Mutational trials of a minibinder against a putative HxlR family regulator

The target is a putative HxlR family transcriptional regulator from Actinomycetes.

Target sequence: MDTGQGGSKGSVTIKGSVTIDDLLAGSDTVRAALETIGGVWPMTVLIALDTEPRRYGELRRAVVGINDRMLSQTLRRFVRDGLVARGVMPSRRSCVQYVLTDLGVEVRAAVAEFASVVIGLAPRVAAARKEFDRRSDEESS

Starting binder sequence: MEERIERLLRQLEEIVDEMEEAAAAGDPDEFLRRLEEVRQLTKFIVATAENEADRERARALYEQAEDMMANLQDRVFDLAEERQ

Structure prediction before any mutation:
């Protein structure tokens, strides 16, 4: 008769919204969003995008090392999921441009904050990897 | 030097034409190969040309090729998968 909600103190329940608990429970919606955003190339491409239009060649040059297949697939996914709008400029040559949507701006901000943290921690990660590799070499000798 | 750059600019135009032909023929491997040639030749021309008009011409052809890629990207990769 009582206490049905006592165990959910740590979660905010909002109708029609998802929470961090949904990630842990394996929500298809949350996992699909992470598949689109998660990874070196999606995150880097998203950071290279802006509310100012970007042409394909500009993005390819800004994201060093990305190949055409990966860039094309990433942009297609961003357009499909509403993070990016793909527009064709009225011109003789049909110039294609990519621009962040309002949703894309929100996601980019979160990705940029994550990247900033990772950049600050990268030397510690590199040091840990070097130490692991040193021990592995000593154990093999 | 001016004669060499003009020859390279004509080559660049021909490679862009070959990209258009590859797209029309449904040949994604040739299309991508020519696109990479455009990228490398433009880089060379921009680095070595002595006047801005030649550099601007190379850049315009380069952007034409990249716009082609952007317009055709789904079709290029869908066709490549079908040809495996």
């Amino acid at each position: 008769m009582d206490t049905g909600q006592g165990g959910s103190k740590g979660s905010v329940t909002i109708k029609g919204s998802v929470t961090i608990d949904d990630l842990l429970a394996g929500s298809d919606t949350v996992r699909a969003a992470l598949e689109t955003i998660g990874g070196v190339w999606p995150m880097t491409v998203l950071i290279a995008l802006d509310t100012e239009p970007r042409r394909y060649g500009e993005l390819r040059r800004a994201v060093v090392g990305i190949n055409d297949r990966m860039l094309s697939q990433t942009l297609r996914r961003f357009v499909r999921d509403g993070l990016v709008a793909r527009g064709v400029m009225p011109s003789r040559r049909s110039c294609v441009q990519y621009v962040l949507t309002d949703l894309g701006v929100e996601v980019r901000a979160a990705v940029a904050e994550f990247a900033s943290v990772v950049i600050g921690l990268a030397p510690r990660v590199a040091a840990a990897r070097k130490e692991f590799d040193r021990r592995s070499d000593e154990e093999s000798s | 030097m001016e004669e060499r750059i003009e020859r390279l600019l004509r080559q660049l135009e021909e490679i862009v034409d070959e990209m258009e032909e590859a797209a029309a023929a449904g040949d994604p491997d040739e299309f991508l190969r020519r696109l990479e040639e455009v990228r490398q030749l433009t880089k060379f021309i921009v680095a070595t040309a002595e006047n801005e008009a030649d550099r601007e011409r190379a850049r315009a052809l380069y952007e034409q090729a990249e716009d082609m890629m952007a317009n055709l990207q789904d079709r290029v990769f869908d066709l490549a998968e079908e040809r495996q």

All structures and binding effects described here come from computation rather than measurement.

Trial 1 introduces E66Y+A70W into the starting binder, and predicted affinity falls. E66 had formed a salt bridge with target R60, while A70 sat against target Y56 and V96. The variant cannot be placed reliably, but tyrosine removes a complementary charge, and tryptophan may be too large for the alanine's space.

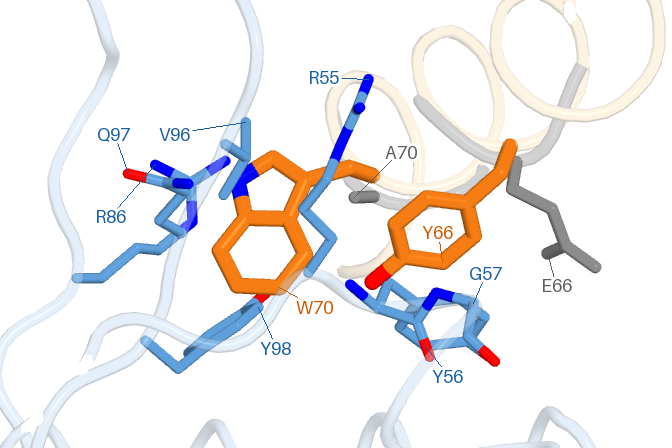
E66Y+A70W overlaid on the earlier pose near target Y56, G57 and V96, with old side chains gray, new ones orange and target residues blue. These views use one predicted model apiece and draw its polar contacts as dashes; the discussion ignores those that don't recur across predictions.

Trial 2, L35Y+N71D+Q73K, is inferior to the start by the score. N71 had hydrogen-bonded to the backbone of target S94, and binder Q73 to target S72 and Y98, while L35 only grazed target D68. No dependable pose emerges, though lysine plausibly replaces glutamine poorly on an arginine-rich surface.

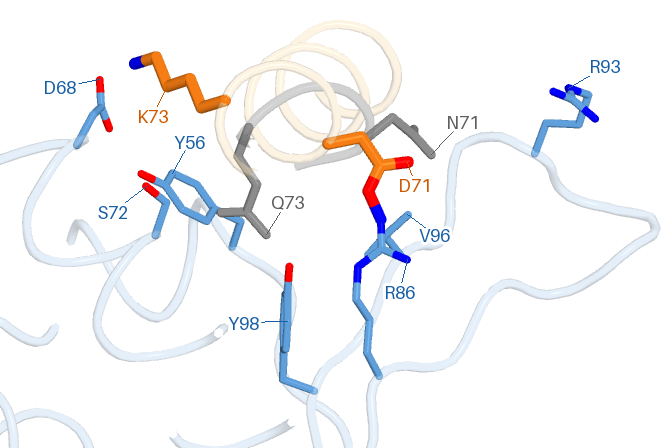
N71D+Q73K with target S72, R86, R93 and Y98.

With A70M+N71Y+E81D in trial 3, the modelled interaction gets weaker and the starting design remains the running best. Methionine may crowd target Y56 and V96, and aspartate may not reach target R69, the salt-bridge partner of E81. The binding geometry is uncertain, and no single mutation can be blamed.

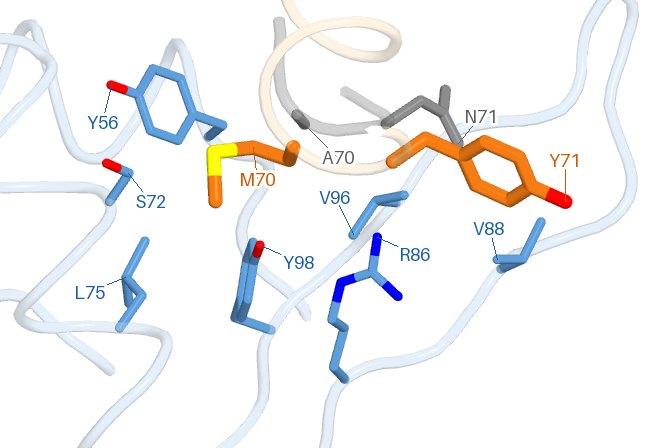
A70M+N71Y with target Y56, R86, V88 and V96.

Trial 4 makes V16L+Y62R, and predicted affinity rises sharply. Binder position 16, in helix 1, has no stable target contact before or after. In helix 3, Y62 had hydrogen-bonded to target R60 and R61, whereas R62 lies against R61, bringing like charges together. The salt bridge from binder E66 to target R60 also disappears. These contacts do not explain the gain. Both mutations are carried forward.

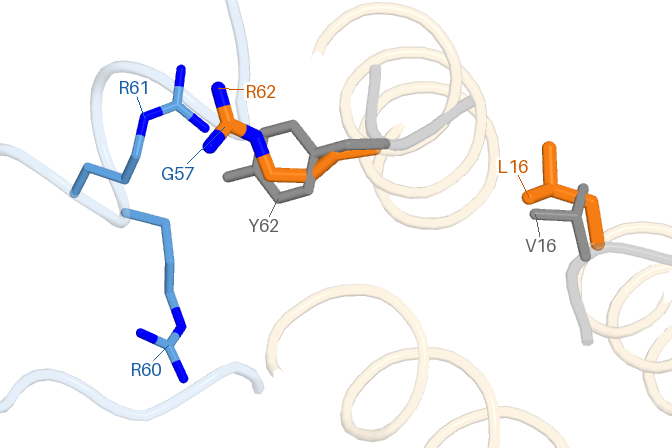
V16L+Y62R with target G57, R60 and R61.

In trial 5, E2S+L32F+M69H, the modelled interface deteriorates greatly. E2 lay in a loop without lasting target contact, L32 brushed target D68, and M69 rested on target Y56. Without a trustworthy pose for the variant, the cause remains unclear.

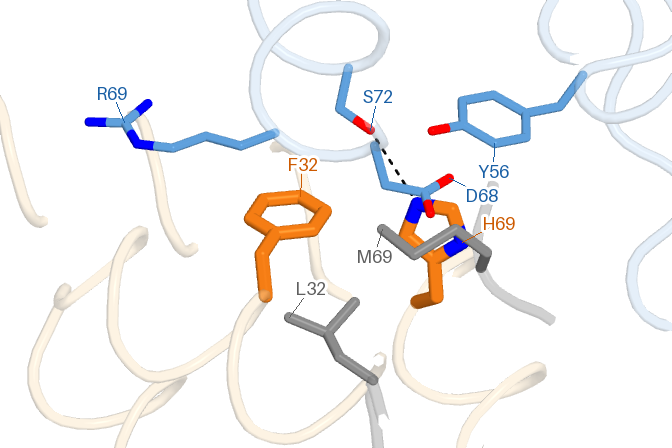
L32F+M69H with target Y56, D68, R69 and S72.

Trial 6 tests E63S+D67F+N71Q, and predicted affinity is much lower. E63 and D67 had paired with target R61 and R55, respectively, and N71 with the backbone of target S94. The new contacts are unresolved, but removing two acids that face arginines is a likely cost.

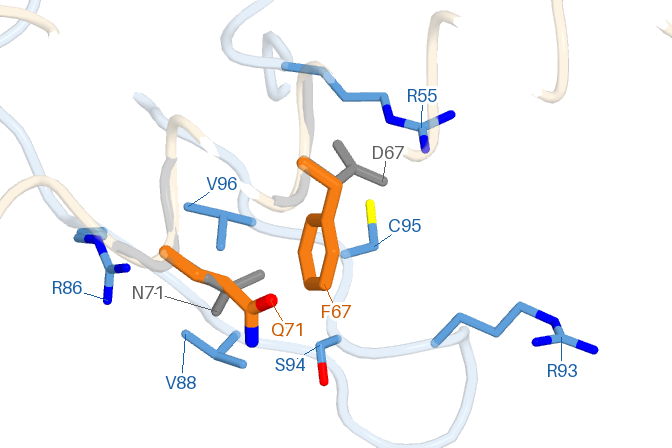
D67F+N71Q overlaid on the earlier pose near target R55, S94 and V96.

L35F+E66Y+L79E, in trial 7, is far inferior to the running best by the score. L35 had been marginally in contact with target D68, E66 lay against target G57, and L79 against target S72 and Q73. The variant has no reliable placement. An aromatic ring at position 66 or a charge at 79 could disturb this packing.

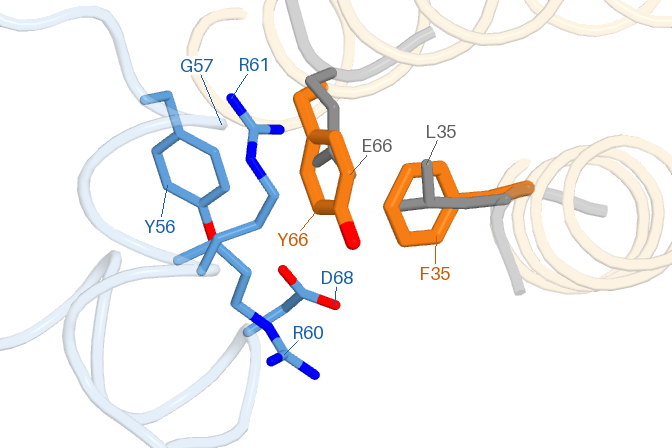
L35F+E66Y with target G57, R60, R61 and D68.

Trial 8 brings in E63H+D67W+A70L, and the modelled interaction gets much weaker, with no well-defined pose. The acids that paired with target R61 and R55 are again removed, and the alanine against target Y56 and V96 is again enlarged. Lost charge pairing and crowding may both contribute.

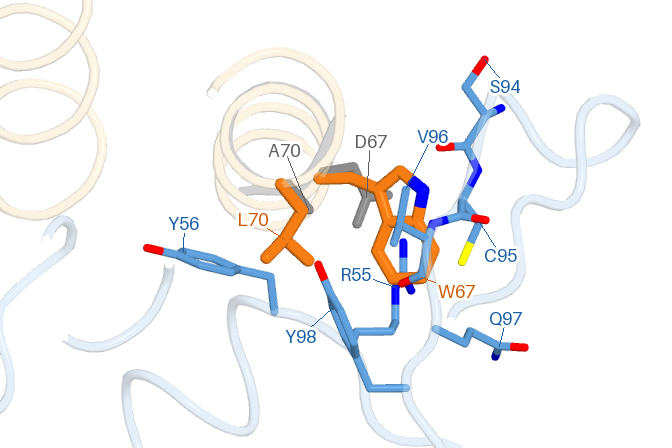
D67W+A70L overlaid on the earlier pose near target R55, Y56 and V96.

Trial 9 makes L32F+L35A+N71Y, and the modelled interface improves. Where L32 scarcely reached target D68, F32 packs against target D68, R69 and S72, while A35 stays marginal. Y71 trades the hydrogen bond to target S94 for packing on target V96. Binder D29 gains a salt bridge to target R69, and binder E63 loses its bridge to target R61. The aromatic rings probably help by covering more surface, although each appeared earlier in a losing combination, so context seems to matter. All three mutations join the running best.

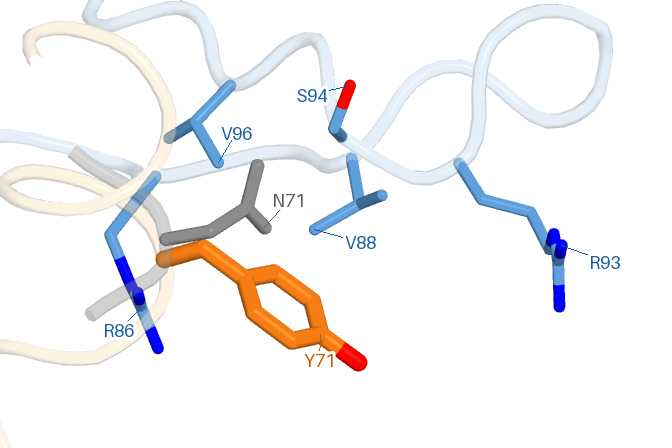
N71Y with target R86, V88, R93, S94 and V96.

With Q64E+M69H+D74E in trial 10, predicted affinity is lower. H69 keeps the methionine's packing on target Y56 and D68 and adds hydrogen bonds to target Y56 and S72. Binder position 64 has no persistent contact in either form. D74 had bridged both target R76 and R86, whereas E74 bridges only R76 and merely rests against R86, a loss that may offset the new hydrogen bonds.

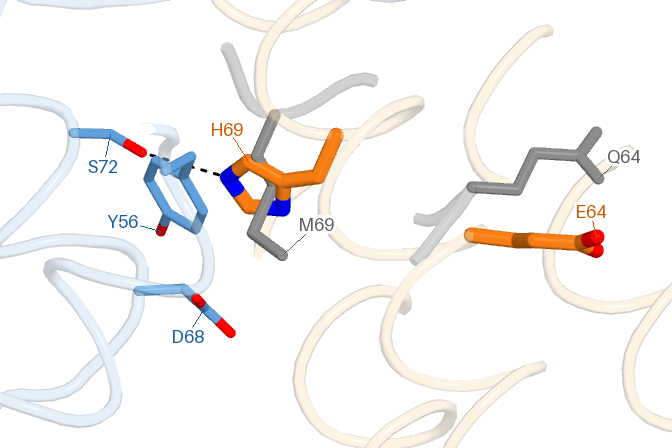
Q64E+M69H with target Y56, D68 and S72.

Trial 11 applies R62Y+M69A, and predicted affinity falls steeply. Restoring tyrosine removes a like charge beside target R61, while alanine removes most of the side chain that lay on target Y56 and D68. A gap at binder position 69 is a plausible cause, but the pose is uncertain and the reversion may also matter.

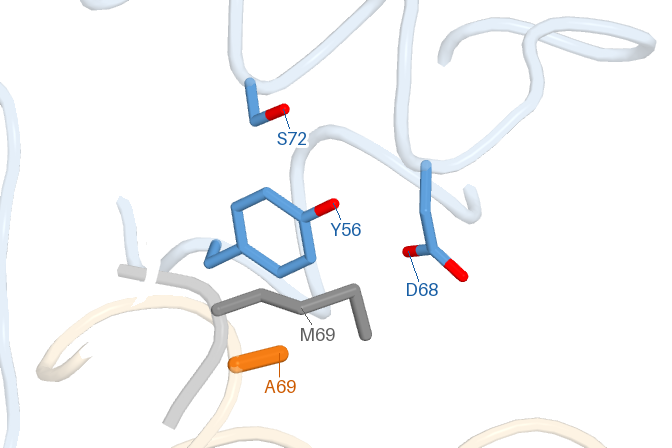
M69A with target Y56, D68 and S72.

In trial 12, F32W+D67F+F77Y, the modelled interface deteriorates severely. D67 had paired with target R55 and touched target S94, and phenylalanine cannot keep that salt bridge. F32 and F77 both packed on the target helix around S72, where larger rings might fit less well. No credible pose is available to separate these effects.

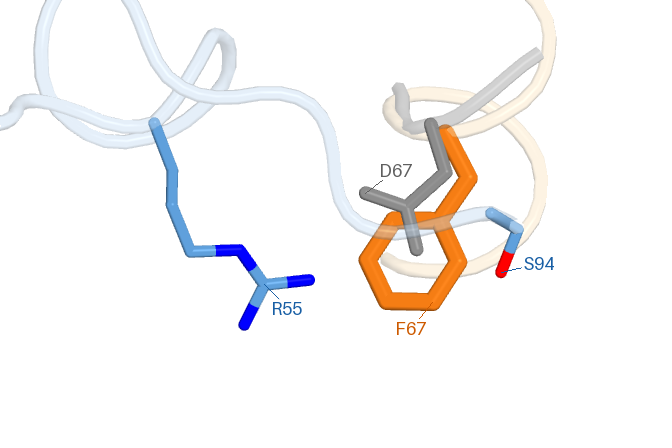
D67F overlaid on the earlier pose near target R55 and S94.

Trial 13, M19R+Q64E+M69H, is superior by the score, and all three mutations are kept. H69 again adds hydrogen bonds to target Y56 and S72, and this time binder D74 retains its bridges to target R76 and R86. Binder R39 loses its bridge to target D68, and neither R19 nor E64 contacts the target steadily. The comparison with trial 10 suggests that aspartate suits position 74 better than glutamate, although M19R also differs and could act indirectly.

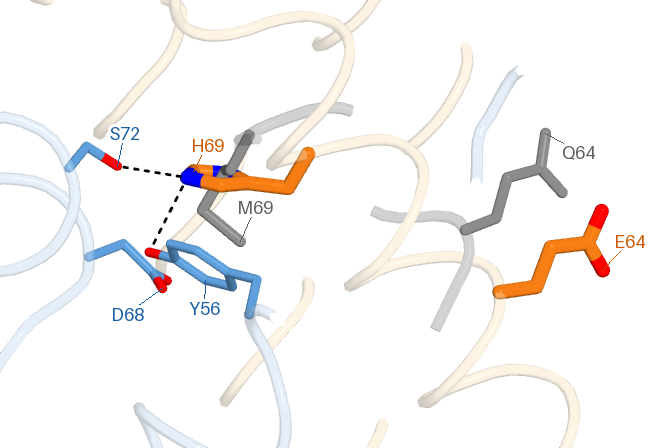
Q64E+M69H beside target Y56, D68 and S72.

Trial 14 introduces F32W+A35M+M68F, and the modelled interaction gets far weaker. W32 still packs on target D68 and R69 but loses target S72, and F68 only skims target S94. M35 now rests on target D68, which regains its bridge to binder R39 but loses contact with binder H69. Binder E63 also loses a salt bridge to target R55. Added bulk on helix 2 may disturb the seating of helix 3.

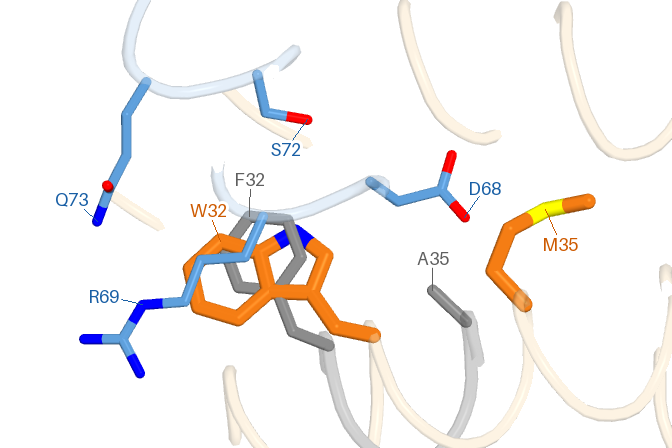
F32W+A35M with target D68, R69, S72 and Q73.

For E66S+D67Q, in trial 15, predicted affinity is far lower. In the running best, E66 forms a salt bridge with target R61 and D67 with target R55. The variant cannot be positioned with confidence, but neither replacement is bulky, which points to lost negative charge more than to crowding.

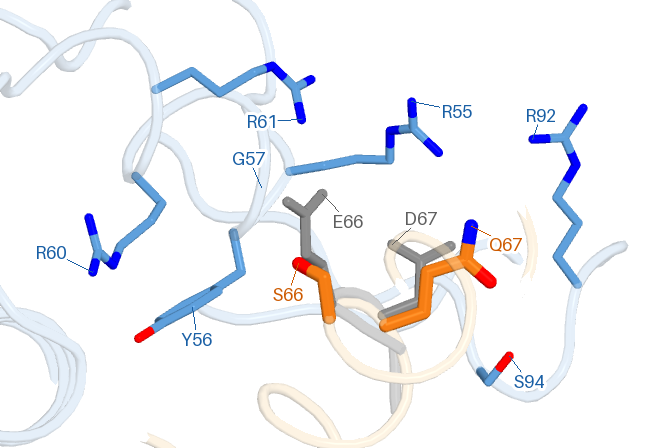
E66S+D67Q with target R55, G57, R61 and S94.

Trial 16 makes E66R+D74V+E81N, and predicted affinity falls by a wide margin. The three acids had formed salt bridges with target R61, R76 and R86. Although no reliable pose results, losing them and placing an arginine near target R60 and R61 probably undermines charge complementarity.

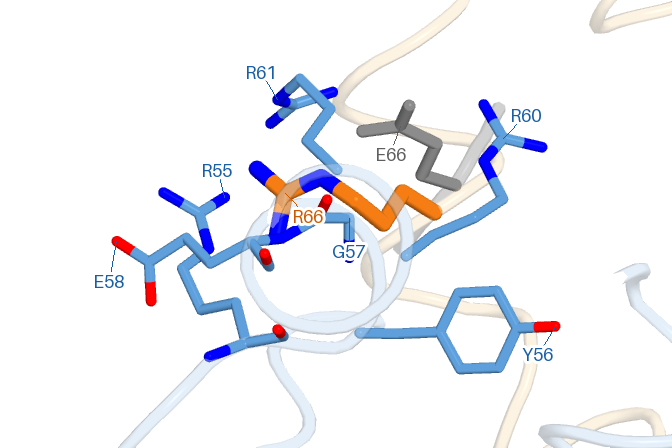
E66R overlaid on the earlier pose near target R55, G57, R60 and R61.

The best design overall comes from trial 13 and carries V16L+M19R+L32F+L35A+Y62R+Q64E+M69H+N71Y. Its predicted affinity is far higher than that of the start, and its interface is modelled with confidence.

Final binder sequence: MEERIERLLRQLEEILDEREEAAAAGDPDEFFRRAEEVRQLTKFIVATAENEADRERARALREEAEDMHAYLQDRVFDLAEERQ

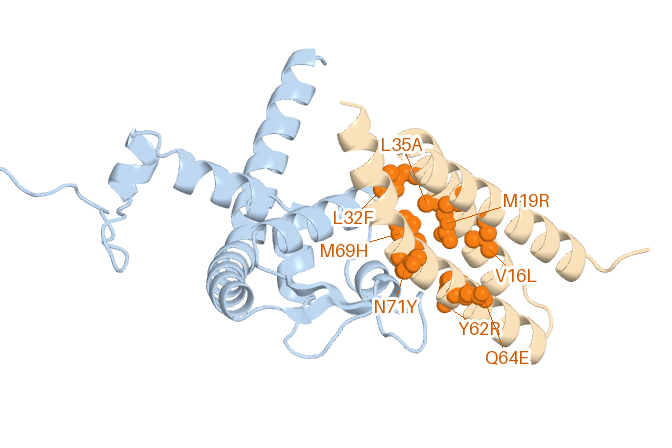
The whole final complex, with the target pale blue, the binder pale orange and side chains that differ from the start as orange spheres.

The predictions favor a binder that lines helix 3 with acids facing the target's arginines. Binder E63 and D67 pair with target R55, E66 with target R61, D74 with target R76 and R86, and D78 and E81 with target R76. From helix 2, binder D29 adds a bridge to target R69.

Among these charges, the favored binder has a small A70 against target Y56 and V96, and hydrogen-bonding side chains at H69 and Q73 that reach target Y56, S72 and Y98. Aromatic rings supply further packing, with binder F32 and F77 on the target helix spanning D68 to R76, and binder Y71 on target V88, R93, S94 and V96. Binder L16, R19, R62 and E64 arrive with gains, but their contacts reveal no benefit.

The predictions disfavor combinations that remove the helix 3 acids, enlarge A70, put tryptophan at position 32 or put bulky residues at position 35. Because every trial changes several residues, these preferences are inferred from recurring patterns and are not established for any single mutation.